Mutations at the interface of a minibinder with a PilZ domain-containing protein

Target, a PilZ domain-containing protein from Alphaproteobacteria: MIWNYVREQKPRATNRRRYRRHTVAQMRAEIDQTKARIQDISEASVRVIGAPSWLVPGQGIAMRLIFPTPKKEIRIPIYGQVLRRSEIGLIVIYSRPLDHWSISFKTLIDAGHNLVSA

Starting design, a helical minibinder of 69 residues: SREEEIAEAEGYIKEFEEKAKDNKEIKQMIKIAKKFLESAKNAKDEEEFEQYMNILPNIFDEIEEELDQ

Co-folded model of the target and the binder:
Amino acid sequence: MIWNYVREQKPRATNRRRYRRHTVAQMRAEIDQTKARIQDISEASVRVIGAPSWLVPGQGIAMRLIFPTPKKEIRIPIYGQVLRRSEIGLIVIYSRPLDHWSISFKTLIDAGHNLVSA
Amino acid sequence: SREEEIAEAEGYIKEFEEKAKDNKEIKQMIKIAKKFLESAKNAKDEEEFEQYMNILPNIFDEIEEELDQ
């Protein structure tokens, strides 16, 4: 019954399983042929500025992520769900669009950062 | 362990359920977090488990931001 008289404290490090958010200049999303700006993005989430006003939390959404790279614009179709509409944008949680997305995502983000001063 | 990580996530969800009161936006975010946690519990391998678990703190951050309003 009495297993431990000292209250056990869980390590805080488990919340460090978190997808990192990245800011890439000129990154955009396309929703119903409307182009909107991406404020930040992770492997499973994206914050969109200027998304259509009719989008509400819980709603499924198809869109294209538009990654700027030095050679060409790379467009990745995604499907996600609106998590939240905040004062600084619409937050969408999205499904992995490709096998090995972690690798592809990091490559695309790194390519976008190489556009500094372009 | 996976079981410890799942239990911690369930603890956050319980705390948020108590704090949500009548806030529909927070309740919706909790519903989404629960779906991802259930997917993690049913994951076929470590990669799939990590995929679902890694997004949960990002969802919890958004819940915390809404609670702070």

The site combines a nonpolar patch with several arginines. Binder M29, I32 and F36 in helix 2 and I55 and I59 in helix 3 cover the patch, which includes target Y19, A44, L83 and I93. Acidic binder residues pair with target R17 and R18 in a loop and with target R47 and R84 on strands. All structures and outcomes here come from computation, and no affinity has been measured. Each variant mutates the binder, starting from the best design so far, and is compared with that design.

Variant 1. E47A, N54H, P57L and E65Q alter helix 3. Binder N54 lies against target R17 and Y19 and shares a backbone hydrogen bond with the latter, while binder P57 rests on target R17 and R18. Binder E47 and E65 only graze target R96 and R84, respectively. The combination is computed to be strongly unfavorable. No reliable binding pose emerges. Disruption at positions 54 and 57 is a plausible cause, but their effects are not isolated.

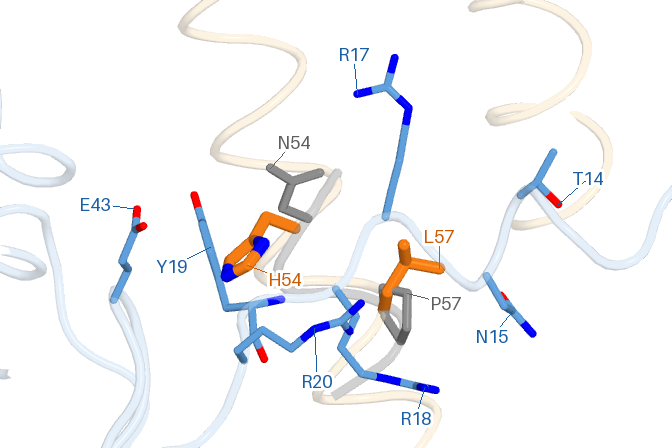
N54H and P57L laid onto the earlier pose near target R17, R18 and Y19, with old side chains gray, new ones orange and target residues blue. Each close-up shows one of several predicted models, with close polar atoms joined by dashes; some don't hold up in repeat predictions, and the text doesn't count them.

Variant 2. D61E lengthens a helix 3 side chain that forms a salt bridge with target R18. The mutation is predicted to weaken binding. The glutamate keeps both the charge and the salt bridge, so the contacts do not explain the loss.

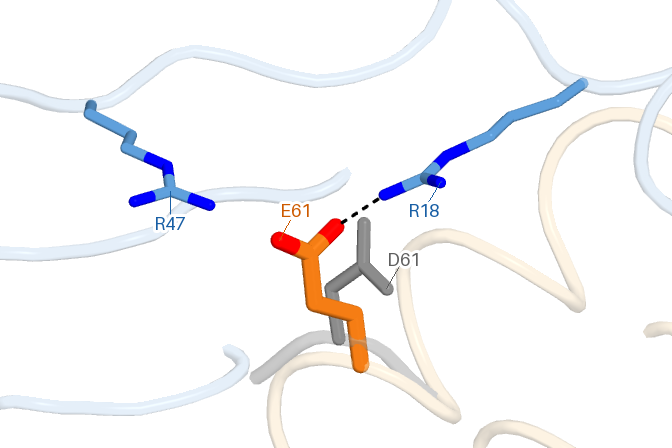
D61E beside target R18 and R47.

Variant 3. Q28L, E50D, Q51M and Q69G are made together. Binder Q28 in helix 2 lies against target P57 and G58, and binder E50 pairs with target R17. Binder Q51 hydrogen-bonds to target Y19 and R96, while the binder's terminal Q69 brushes target R84. The set is computed to be unfavorable. L28 and D50 keep their partners, M51 meets target R96 without a hydrogen bond, and G69 has no lasting contact. Binder E46 also loses its salt bridge to target R17, and binder N54 its backbone bond to target Y19. These polar losses may account for the result, though no single mutation can be blamed.

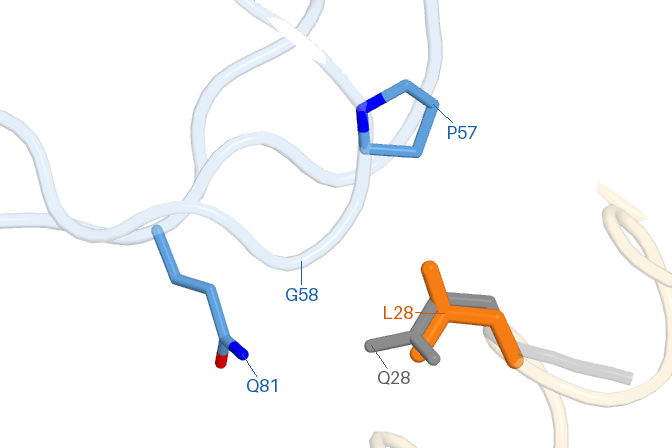
Q28L beside target P57, G58 and Q81.

Variant 4. Q69N shortens the terminal residue, which has only a marginal contact with target R84. Even this small change is predicted to weaken binding. The asparagine's contact is equally marginal, but binder E5 no longer packs against target R17, and binder Q51 loses its backbone hydrogen bond to target Y19. How the terminus would cause these distant changes is unclear.

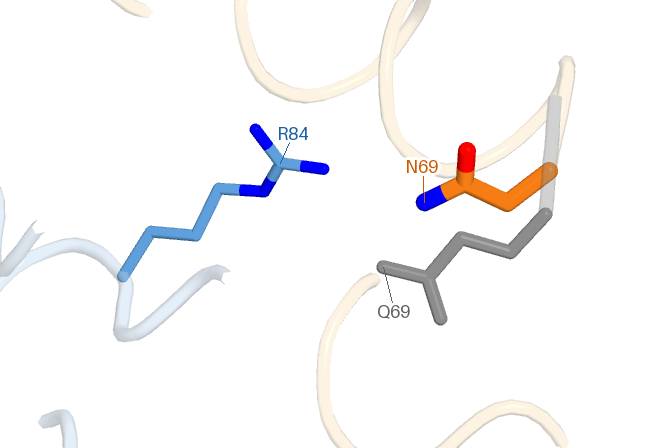
Q69N near target R84.

Variant 5. Q51K replaces the helix 3 glutamine that hydrogen-bonds to target R96 and, through its backbone, to target Y19. The computed effect is strongly unfavorable. The lysine hardly reaches target Y19, and binder N54 loses its backbone bond to that residue. A positive charge near target R96 may be repelled, loosening this part of the helix.

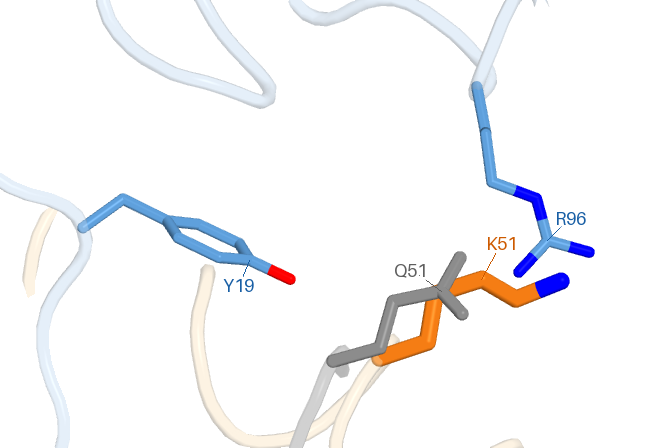
Q51K with target Y19 and R96.

Variant 6. I59K puts a lysine in helix 3 where isoleucine rests against target L83. It is predicted to weaken binding greatly. The binder can no longer be placed with confidence, probably because burying a charge against a nonpolar patch strips it of water without supplying a partner.

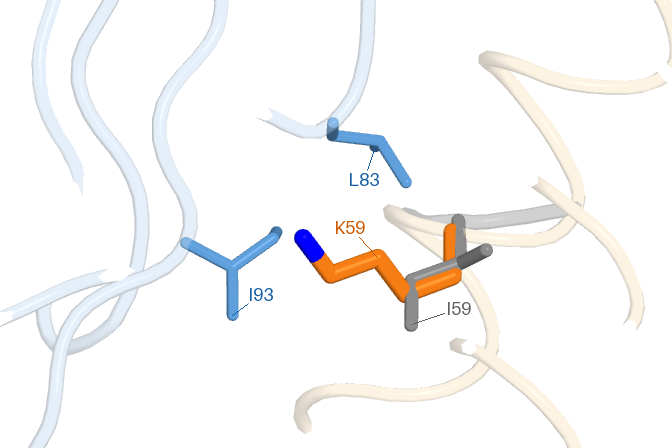
I59K laid onto the earlier pose, beside target L83 and I93.

Variant 7. E5L and E8L in helix 1 accompany I55V and N58P in helix 3. Binder E5 pairs with target R17, and binder E8 skims target T14. Binder I55 contacts target Y19, A44 and I93, and binder N58 hydrogen-bonds to the backbone of target Y19. Together the mutations are computed to be unfavorable. The binder adopts a different pose, with L5 on target W3 and L8 just reaching target V6 and R7. V55 retains only target I93, while P58 takes up the former partners of I55. Proline within a helix and the loss of acidic groups could both contribute.

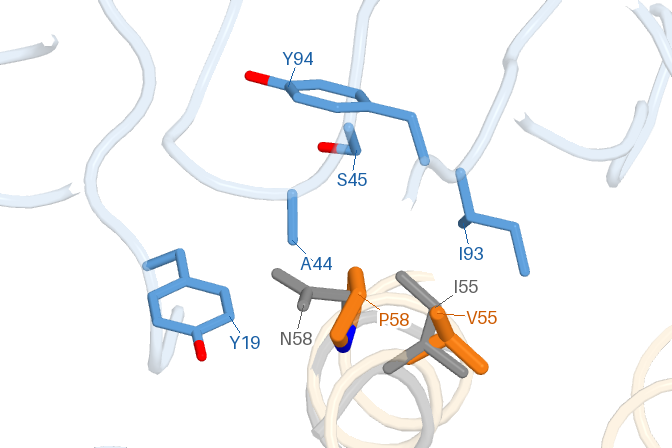
N58P and I55V near target Y19, A44 and I93, with the old binder laid onto the new pose.

Variant 8. I55L moves the branch point of the side chain seated on target Y19, A44 and I93. This is predicted to weaken binding substantially. Leucine keeps target A44 and I93 but leaves Y19, and the pose shifts. Some contacts form, including binder I59 with target I93, but binder E5, Q28 and I32 lose packing against target R17, G58 and Q81, respectively. Shape, as well as nonpolar character, appears to matter here.

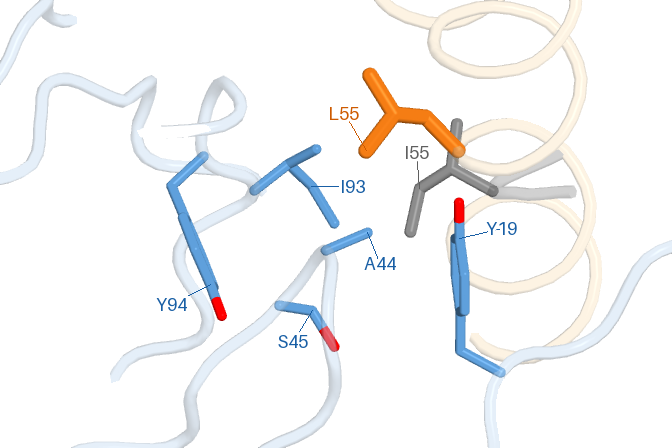
I55L among target Y19, A44 and I93.

Variant 9. E5R, Q28L, D61R and E62D span all three helices. Binder E5 and D61 pair with target R17 and R18, respectively, and binder Q28 touches target P57 and G58. Binder E62 bridges target R47 and R84 while lying against target L83 and I91. The variant is computed to be highly unfavorable and has no dependable pose. Two charge reversals facing arginines are a likely cause, and the shorter acid at position 62 may add to it.

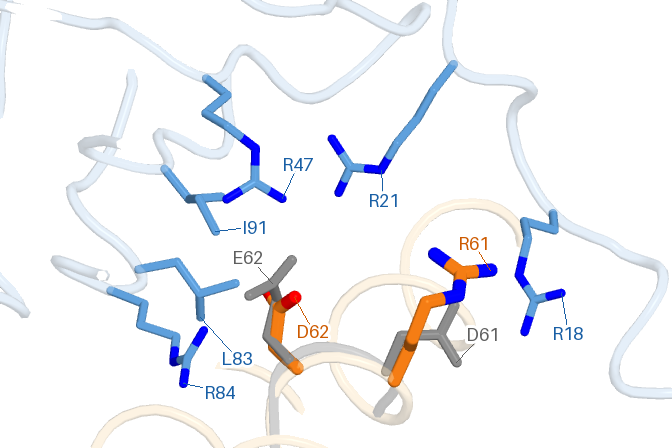
E62D and D61R laid onto the earlier pose, near target R18, R21, R47 and R84.

Variant 10. A7I and Y12F change helix 1 residues with no persistent target contact, while D61N and E66Q neutralize the partners of target R18 and R84. These mutations are predicted to weaken binding sharply. The pose becomes uncertain. Loss of the salt bridges is the simplest explanation, although an effect from helix 1 cannot be excluded.

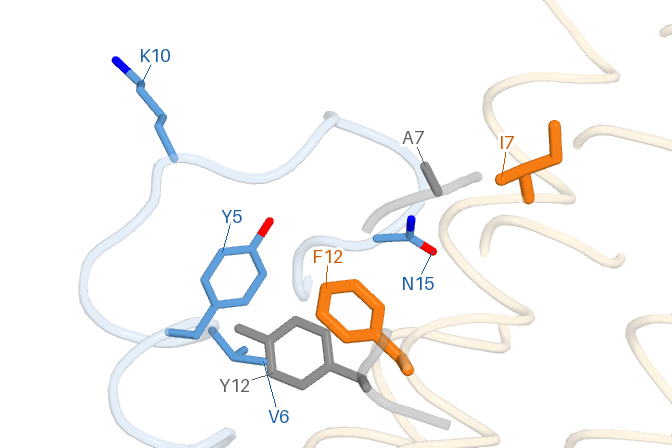
Y12F and A7I with target Y5, V6, K10 and N15.

Variant 11. I32L alters the helix 2 residue that sits on target Q81 and L83. The exchange is computed to be very unfavorable, and no well-defined complex results. Since size and polarity hardly change, the fit against this strand probably depends on isoleucine's branching close to the backbone.

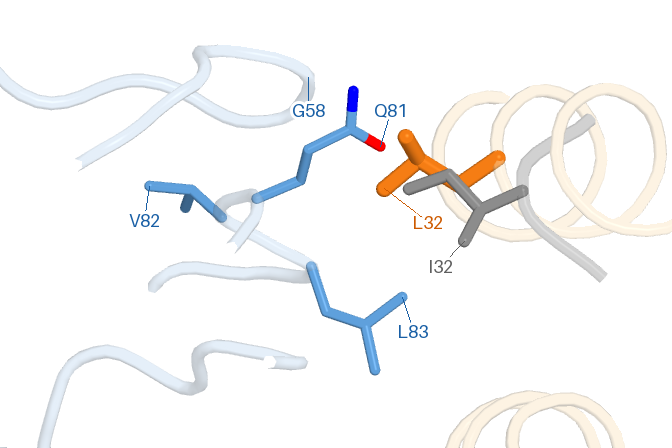
I32L with target G58, Q81, V82 and L83.

Variant 12. E65Q, now alone, removes a helix 3 charge in slight contact with target R84. It is predicted to weaken binding. The glutamine hydrogen-bonds to target R84, and binder N54 gains a hydrogen bond to target R17. However, binder E46 and E50 lose their salt bridges to that same R17, and binder Q51 its bond to target R96. Reduced negative charge may suit this basic site less well.

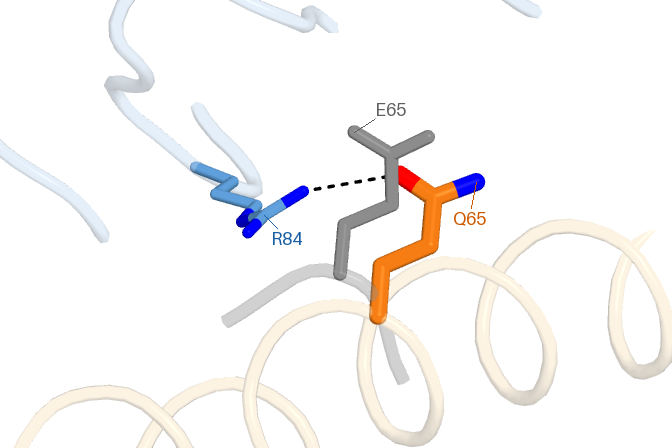
E65Q beside target R84.

Variant 13. E5F replaces the helix 1 glutamate that lies along target R17 and forms a salt bridge with it. The result is computed to be unfavorable, so the starting design remains the best design so far. The ring still contacts target R17, and binder E65 gains packing against target R84, but this apparently does not make up for the lost charge pair.

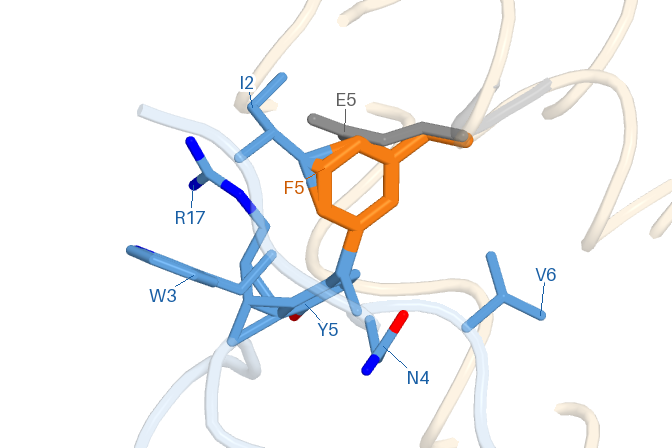
E5F with target W3, Y5 and R17, the old binder laid onto the new pose.

Variant 14. Q28T places a shorter, branched residue where helix 2 meets target P57 and G58. The mutation is predicted to strengthen binding and is carried forward. Threonine touches only target P57. A compact polar side chain may fit this edge more easily, but the contacts show no clear reason for the gain.

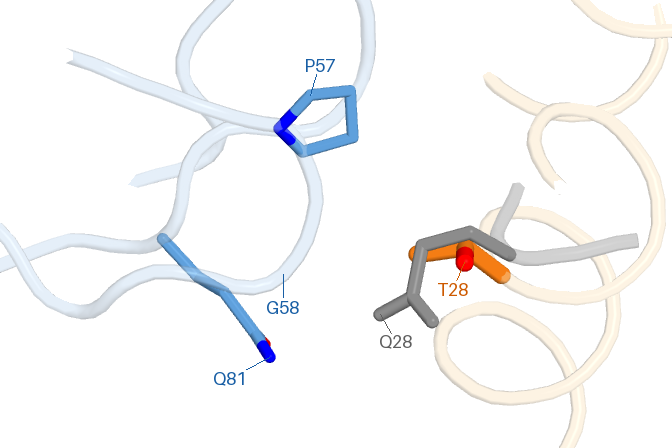
Q28T beside target P57, G58 and Q81.

Variant 15. N58R introduces a long, positive side chain into helix 3. In the best design so far, binder N58 makes only glancing contact with target R18, Y19 and R21. The change is computed to be favorable and is kept alongside Q28T. The arginine reaches target R21, S45 and I91 and hydrogen-bonds to the serine. The pose shifts, bringing binder Y12, M53 and P57 against target R12, R17 and T14, respectively, while binder I55 leaves target Y19. The added contacts seem to outweigh repulsion from nearby target R21 and R47.

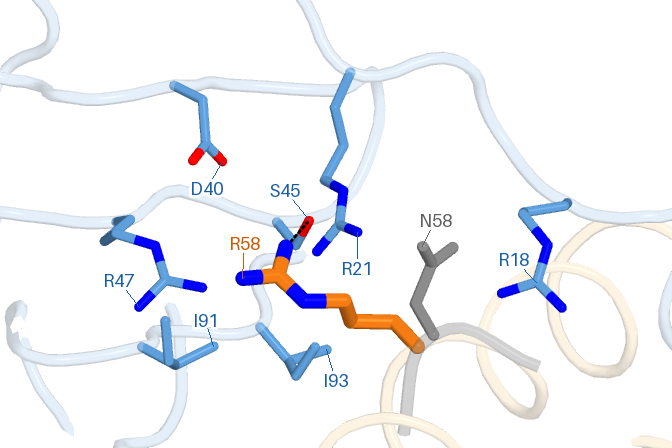
N58R among target R21, S45, R47 and I91.

Variant 16. E48D, Q51F, P57W and D61E all lie in helix 3. Beforehand, binder E48 has no stable contact, binder Q51 rests on target R96, binder P57 meets target T14, R17 and R18, and binder D61 pairs with target R12 and R18. The set is predicted to strengthen binding, and all four mutations are retained. D48 forms a salt bridge with target R96, F51 covers target A44, S95 and R96, W57 lies on target A13 and R16, and E61 pairs with target R21. Binder E8 moves from target A13 to a salt bridge with target R16, binder Y12 moves from target R12 to K10, and binder M53 leaves target R17. Broader aromatic packing and new charge pairs may both help, but none is isolated, and D61E alone is computed to be unfavorable in the starting design.

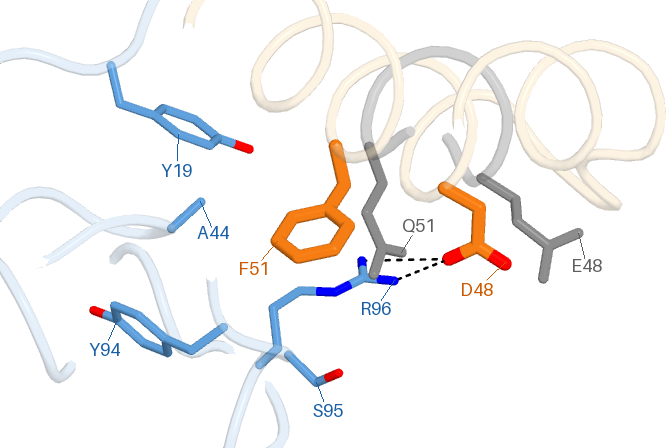
Q51F and E48D near target A44, S95 and R96.

Variant 17. I59V trims a methyl group from a side chain that now contacts target L83 and I93. Predicted binding is essentially unchanged, and the mutation is not kept. Valine holds target L83 but loses I93, and binder E8 loses its packing against target R16. Given the result for I59K, nonpolar character seems to matter more here than exact size.

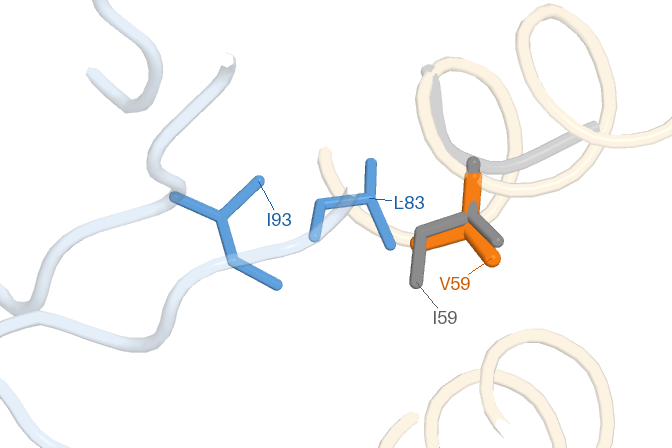
I59V beside target L83 and I93.

The best design overall is variant 16, which carries Q28T, E48D, Q51F, P57W, N58R and D61E. Its interface is modelled with confidence, and it is predicted to bind much more strongly than the starting design.

Final sequence: SREEEIAEAEGYIKEFEEKAKDNKEIKTMIKIAKKFLESAKNAKDEEDFEFYMNILWRIFEEIEEELDQ

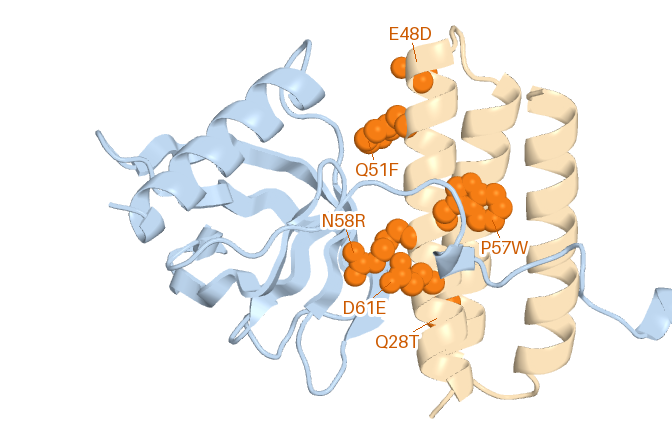
The final complex, with the target pale blue, the binder pale orange and side chains that differ from the start shown as orange spheres.

The predictions favor a closely fitted nonpolar core, with binder M29, I32, F36, I55 and I59 covering target A44, L83 and I93. Positions 32 and 55 prefer isoleucine to leucine, whereas position 59 tolerates valine. Around the core, they favor acidic side chains facing the target's arginines: binder E62 with target R47 and R84, binder E65 and E66 with target R84, and binder E47 and D48 with target R96. Binder E8 and E61 pair with target R16 and R21, respectively, and binder E64 and D68 with target R12. Binder N54 supplies hydrogen bonds to the backbone of target R18 and Y19.

Threonine at binder position 28 and arginine at 58, which reaches target S45, are each favored as single mutations. Aromatic residues at 51 and 57 are supported only as part of a group. The predictions argue against lysine at 51 or 59, leucine at 32 or 55, and neutralizing or reversing the acidic residues that face the target's arginines.